Designing a minibinder for a Streptomycetaceae hemerythrin domain-containing protein

The target is a hemerythrin domain-containing protein from Streptomycetaceae.

Target sequence: MTSGDLIDVLTTDHERIRNLFGRMAGTPLKDPLRRELLDEAAALLERHMAVEAEYLYPLALRSLPDRRETVERERAALATIGALLDDLSRIGADAPLFDRKVALLVREVTGHASEEEALVLDGLGTAAPADELAEAGARARTKRLHKVRRSPADRPRDDLPPTGPRPKTHLRDFFRIEGLPG

Starting binder sequence: DLRELLRDFRQQLDGFAKNFSAAFDRASKSDDPETREENLAFMEFIADMRPQFLADFRRKLRRLLS

Computed backbone of the complex, before any changes:
């Protein structure tokens, strides 16, 4: 795996997002720090999803034609994540649904990241030309360095597809996630 | 370095355990459906994060010891 390529960029983003969520999990319920951590995660997620949409999915569809349905499923997850982020941007941390929507966001994001790593990024490292991975990685890093301070108010909310089916909140998903990473 | 990795790991796990237990207690004691749902969602959130955190720790440890 080439250091600093697109896969490295995306995997590093996943680790940073999980770290922010982990800090939220370690912060007591109703603590106002949870809002700050969520806002930081949201900003990172928006930049990360833009990189996925612009660089990852077009390359994956070309390089992994036998995985088209999987790639499209992960692309569709971005709309669900975006809708949850939008909902959360409109409510206060003391609102009745805030913590429930945070839990849904975390489940959707970590599920997306884990499936993407296992089912898309793993295959992409051998299937895509190394030069294309390196170039996409360089463009993704350059884009993020120049645009890292974009505010949530500048998000293109009207450009996102309609929200898909809501994530499931059953305890059964709990066992699936415990067995998957690792 | 290794000491820093282990300290950060332990500190985070202690936070998860503390918050999970507190949420469990609040959900168990409450007759309010909204309070129960809120705390159960927080427990699910913590439960979702724990295996992710452990996997990240194992990767960091392998990199450090390689």

Every structure and outcome here comes from comparing computed predictions, and none is measured.

1. How does p.Phe42Tyr alter the way the binder recognises the target? Predicted recognition barely changes. In the binder's second helix, Phe42 rests against target Ala25, Leu29 and Arg34. Tyrosine gives up Ala25 but hydrogen-bonds to the target backbone at Thr27, apparently an even trade. The starting design remains the baseline.

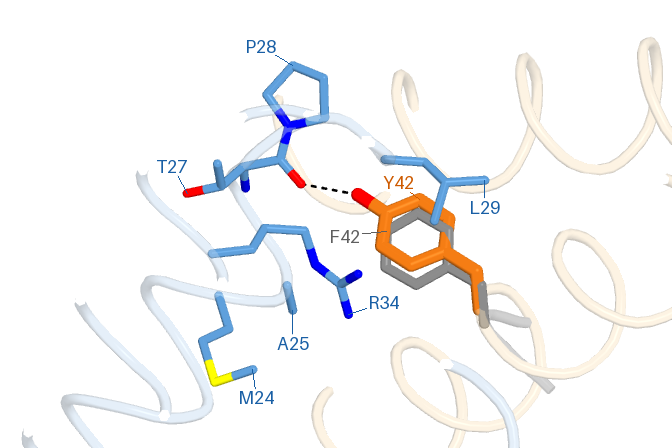
The p.Phe42Tyr edit near target Thr27, Leu29 and Arg34, with the old side chain gray, the new one orange and target residues blue. Dashes in these pictures mark polar contacts in a single prediction; the description keeps to bonds found in a majority of the models.

2. Would the binder bind better or worse after p.Asp56Tyr? Worse, the prediction suggests. Asp56, further along the second helix, forms a salt bridge with target Arg18, despite lying near the negatively charged Glu15. Tyrosine touches Glu15 but loses Arg18, so the bridge seems to outweigh the repulsion. Asp56 stays.

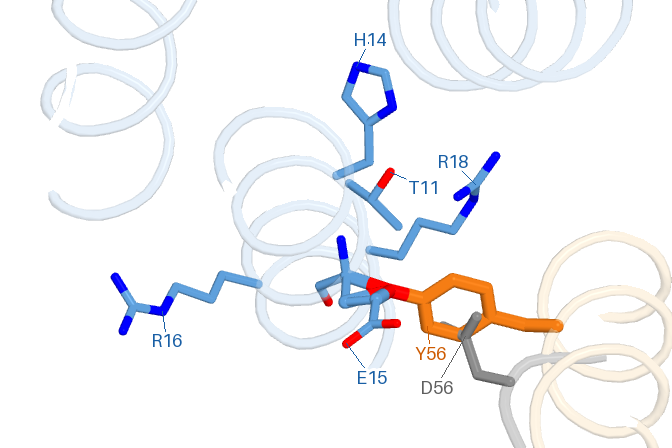
The p.Asp56Tyr edit near target Glu15 and Arg18.

3. How would you characterise the impact of p.Asn19Leu on the bound state? The modelled complex is greatly destabilised. From the binder's first helix, Asn19 hydrogen-bonds to the target backbone at Ala25, Gly26 and Thr27, where a helix runs into a loop. Leucine can only lean on Gly26, Thr27 and Pro28, and the binder shifts. That exposed backbone probably needs a polar partner, and the edit is dropped.

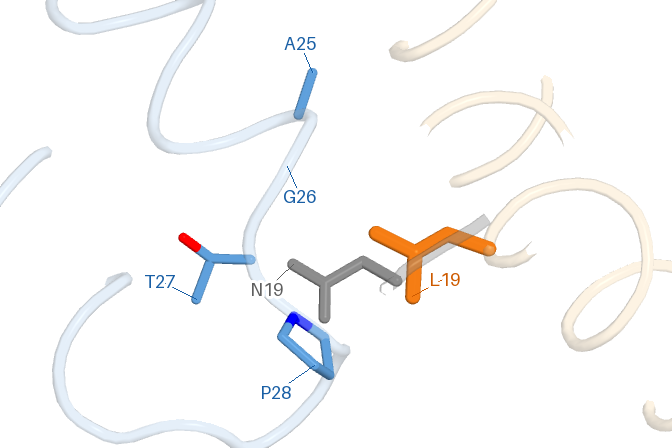
The p.Asn19Leu edit beside target Ala25, Gly26, Thr27 and Pro28.

4. I hope you don't mind my asking, but does p.Phe45Tyr reduce how well the binder holds onto the target? Yes, the predicted hold is reduced. Phe45, in the second helix, nestles among target Phe21, Met24, Ala25, Val102, Ala103 and Val106. Tyrosine hydrogen-bonds to the Phe21 backbone, but its packing against Phe21 and Val102 lapses and the binder moves. This hydrophobic pocket may have little room for a hydroxyl. The baseline stands.

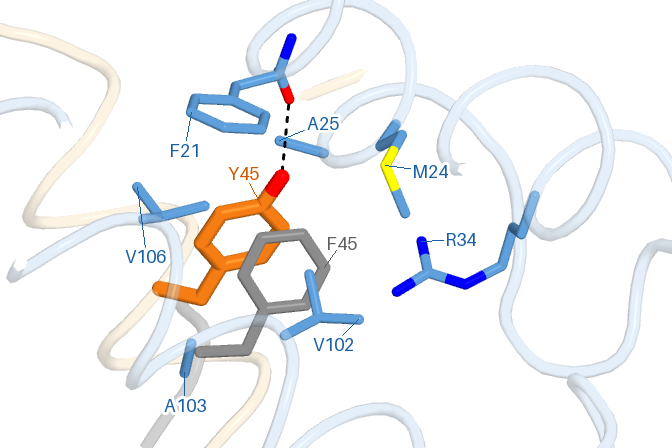
The p.Phe45Tyr edit among target Phe21, Met24, Ala25, Ala103 and Val106.

5. What does p.Glu44Trp do to recognition of the target? In the model, very little. Glu44 of the second helix only grazes target Arg107, whereas tryptophan reaches Phe174 and Leu180 near the target's C-terminus. The added hydrophobic contact brings no evident benefit, and Glu44 is retained.

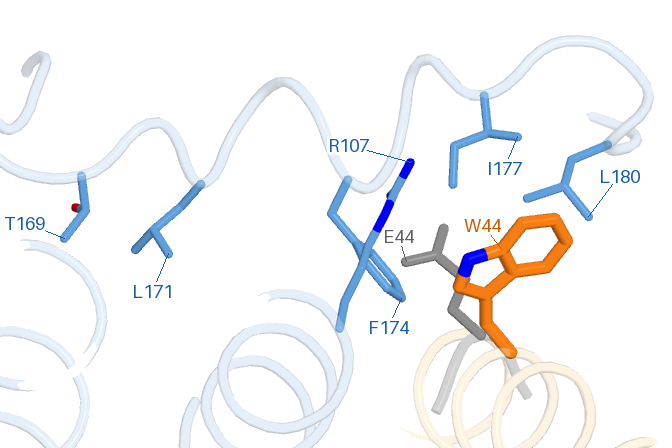
The p.Glu44Trp edit with target Arg107, Phe174 and Leu180.

6. Is binding better or worse with p.Met49Gln? It is expected to be worse. Met49, a helical turn beyond Phe45, lies against target Arg18, Phe21 and Val106. Glutamine keeps Phe21, touches Ala25 and hydrogen-bonds to the Gly22 backbone, but loses Arg18 and Val106. Binder Gln52 also loses its hydrogen bond to target Ser114. A nonpolar chain seems to suit this surface better, so Met49 stays.

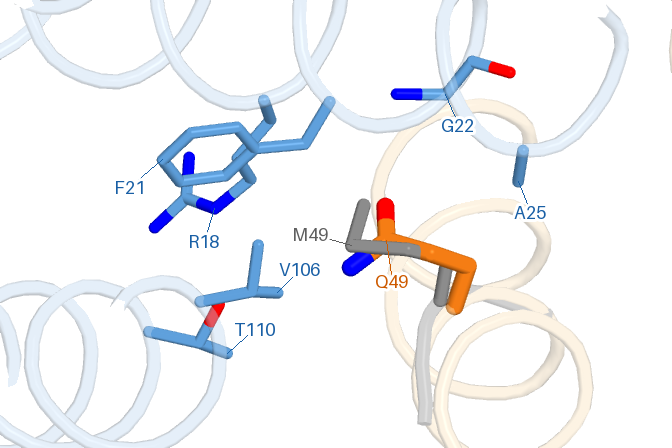
The p.Met49Gln edit near target Arg18, Phe21, Gly22 and Val106, with the old binder laid onto the new pose.

7. How would you describe the effect of p.Phe45Trp on the bound state? The computed complex is much less stable. Compared with phenylalanine, the larger ring reaches target Arg34 but loses Phe21 and Ala103. Tryptophan is amply hydrophobic, so the likelier problem is its fit to the pocket. The edit is set aside.

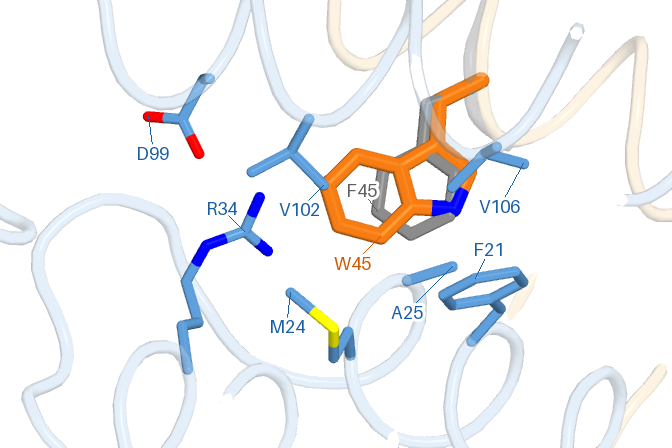
The p.Phe45Trp edit among target Phe21, Met24, Arg34, Val102 and Val106.

8. May I ask whether p.Glu37Asp loosens the binder's hold? No, the predicted hold becomes much firmer. Glu37, early in the second helix, both lies against target Arg100 and forms a salt bridge with it. Aspartate keeps only the bridge, while binder Phe16 gains contact with target Gly26. A shorter, less flexible acid may secure the charge pair at less cost, though the contacts do not fully explain so large a gain. This design becomes the baseline.

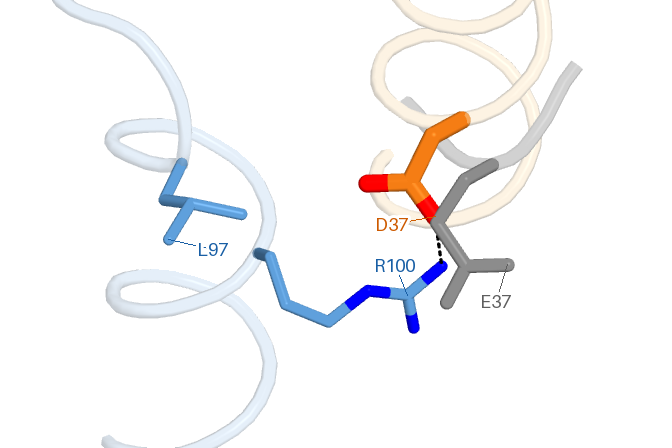
The p.Glu37Asp edit near target Leu97 and Arg100.

9. How does p.Gln52Trp change the way the target is recognised? Modelled recognition worsens. Gln52, in the second helix, contacts target Arg18 and Thr110 and hydrogen-bonds to Ser114. Tryptophan keeps Arg18 and Thr110 and adds Ala113, but loses the hydrogen bond. The extra bulk apparently cannot replace the polar amide, and Gln52 is kept.

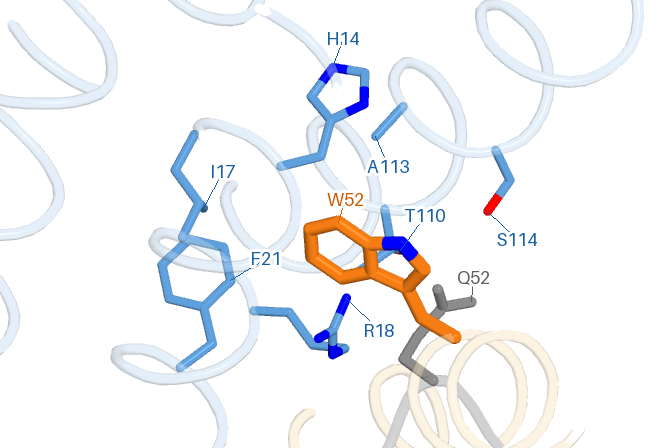
The p.Gln52Trp edit near target Arg18, Thr110, Ala113 and Ser114.

10. Would p.Phe20Tyr make for better or worse binding? Better, according to the prediction. Neither ring at this first-helix position makes lasting contact with the target, and elsewhere binder Glu44 loses a salt bridge to target Arg107. The contacts do not explain the gain, which may arise within the binder itself. The edit joins p.Glu37Asp in the baseline.

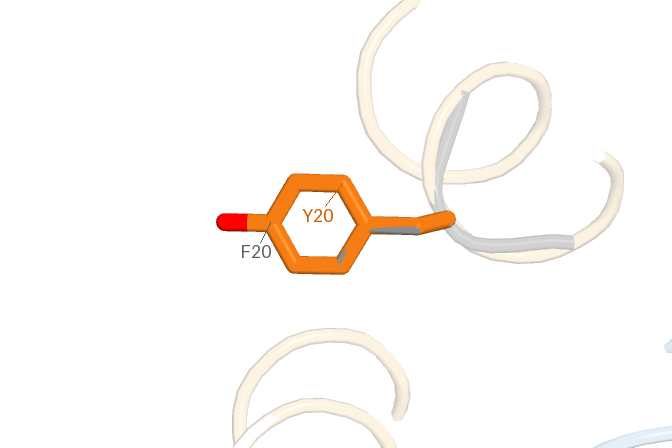
The p.Phe20Tyr edit, with the old binder laid onto the new pose and no target residue close enough to draw.

11. What impact does p.Ala47Glu have on the bound state? Its predicted stability is about the same. Although the binder shifts, neither alanine nor glutamate at this second-helix position engages the target steadily, which may be why the added charge is tolerated. The baseline keeps Ala47.

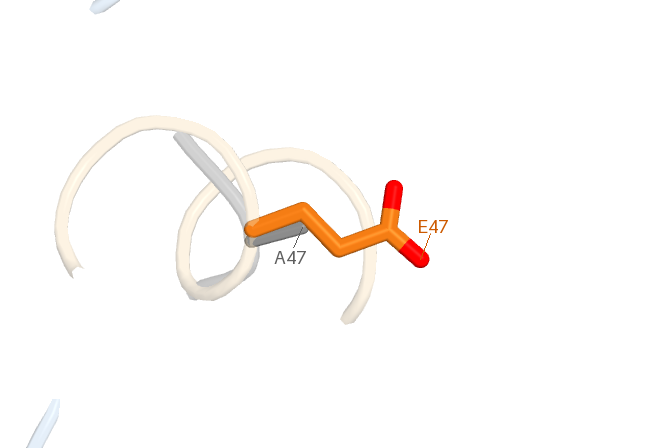
The p.Ala47Glu edit, with no target residue close enough to draw.

12. If you don't mind the question, does p.Asp48Ile weaken the hold? No, the modelled hold is essentially unaffected. Asp48, in the second helix, forms a salt bridge with target Arg107, whereas isoleucine nestles against Val106 and Arg107. Binder Glu44 meanwhile switches its bridge from target Arg100 to Arg107. That switch and the new packing may offset the lost charge. Asp48 remains.

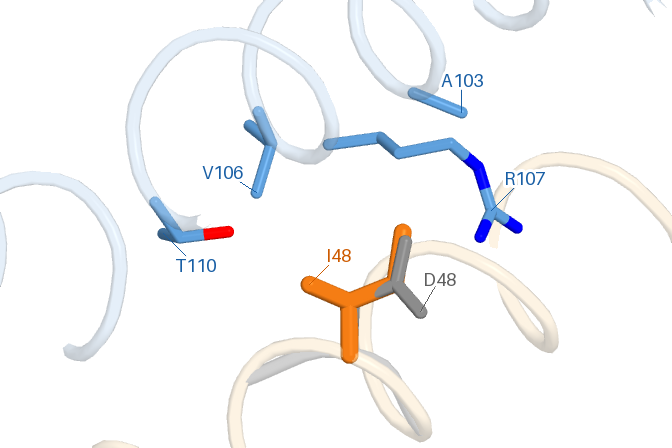
The p.Asp48Ile edit near target Val106 and Arg107, with the old binder laid onto the new pose.

13. How does p.Ala41Leu affect recognition? Predicted recognition worsens sharply. Ala41, a turn before Phe45, fits against target Asp99 and Arg100. Leucine keeps only Arg100, the binder shifts, and its Phe45 loses target Ala103. The two surfaces probably lie too close here for a larger side chain, so the edit is discarded.

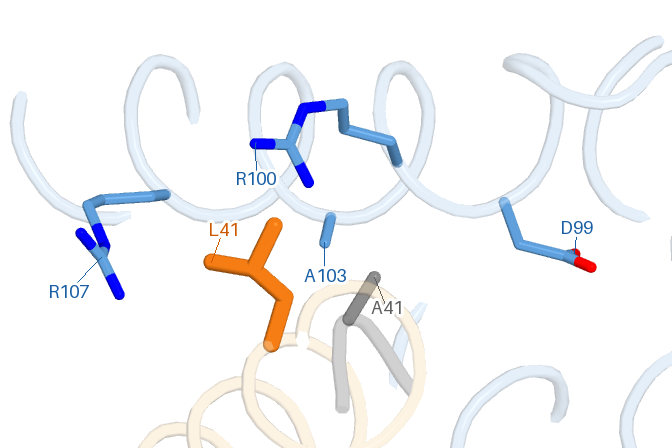
The p.Ala41Leu edit near target Asp99, Arg100 and Ala103.

14. Would the binder fare better or worse after p.Asp37His? Binding is predicted to be worse. Aspartate's salt bridge to target Arg100 gives way to a glancing contact from histidine. The binder moves, and its Glu44 also loses its bridge to Arg100. Together with round 8, this suggests that the position needs a negative charge, preferably on a short chain. Asp37 stays.

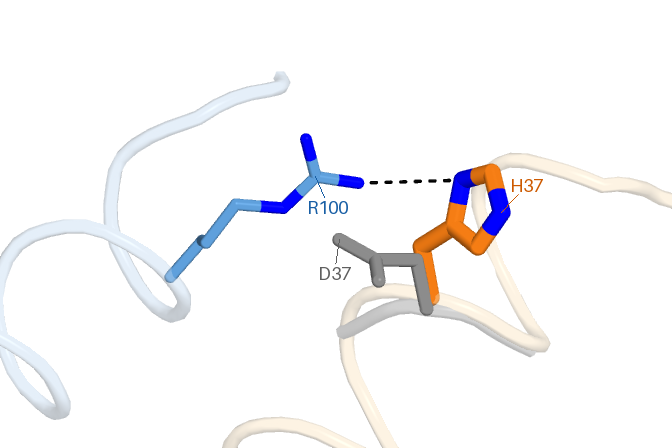
The p.Asp37His edit beside target Arg100.

15. How would you characterise the bound state after p.Glu38Tyr? It is severely destabilised in the prediction. Glu38, in the second helix, forms a salt bridge with target Lys30 while touching the similarly charged Asp99. With tyrosine, the binder cannot be placed reliably, so its new contacts are unknown. Lost charge, added bulk or both could be responsible. The baseline is unchanged.

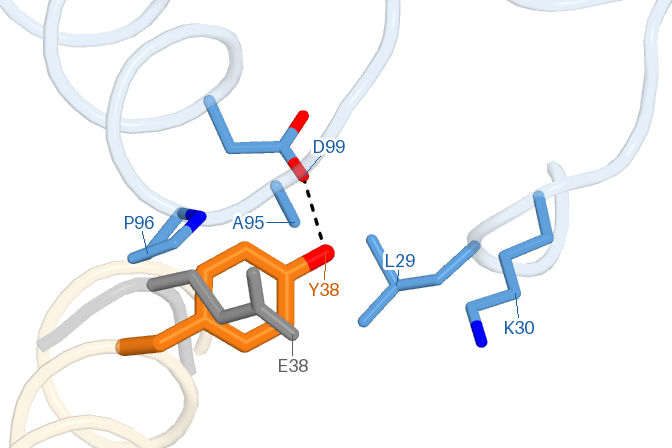
The p.Glu38Tyr edit with target Leu29, Lys30 and Asp99.

16. Might I ask whether p.Phe45Tyr reduces the hold now that the binder carries Asp37 and Tyr20? Yes, the computed hold is greatly reduced. Tyrosine keeps phenylalanine's pocket contacts, adds target Val102 and again hydrogen-bonds to the Phe21 backbone. Yet the binder shifts, its Ala41 leaves target Asp99, and its Glu44 trades Arg100 for Arg107. As in rounds 4 and 7, enlarging the ring seems to spoil the fit. Phe45 is kept.

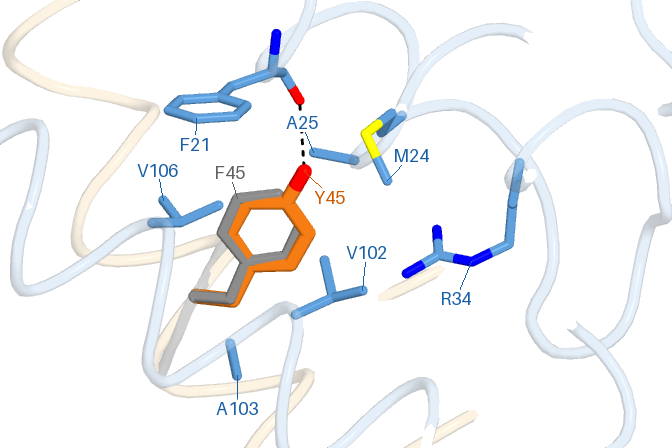
The p.Phe45Tyr edit among target Phe21, Met24, Val102 and Val106, with the old binder laid onto the new pose.

The best design overall is the baseline from round 10, carrying p.Glu37Asp and p.Phe20Tyr. It is predicted to bind far better than the starting design, and its interface is modelled with confidence.

Final binder sequence: DLRELLRDFRQQLDGFAKNYSAAFDRASKSDDPETRDENLAFMEFIADMRPQFLADFRRKLRRLLS

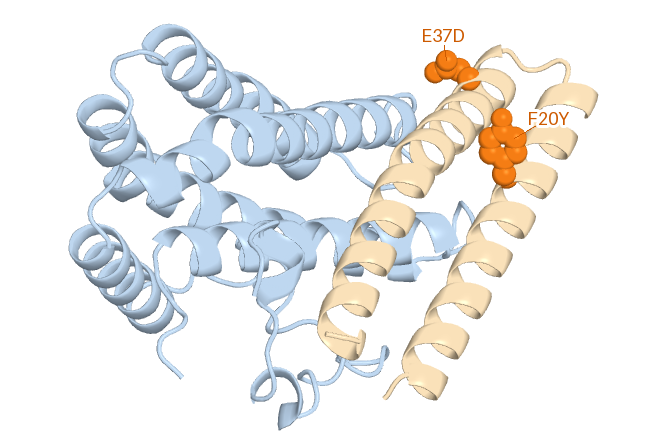
The whole final complex, with the target pale blue, the binder pale orange and the side chains that differ from the start as orange spheres.

The predictions favor a binder with a closely fitted hydrophobic centre: Phe45 in the target pocket around Phe21, Met24 and Val106, nonpolar Met49 beside it, and small Ala41 against target Asp99 and Arg100. Around that centre they favor matched polar partners, with Asn19 on the backbone of the target's Ala25 to Thr27 and Gln52 near target Thr110 and Ser114. They also favor acids facing the target's positive charges: short Asp37 at Arg100, Glu38 at Lys30 and Asp56 at Arg18. Away from the interface, tyrosine is preferred at binder position 20, while positions 42, 44, 47 and 48 tolerate the alternatives tried. The changes to avoid, on these predictions, are extra bulk at binder positions 41 and 45, a polar amide at 49, hydrophobic replacements at 19 and 52, and loss of the acids at 37, 38 and 56.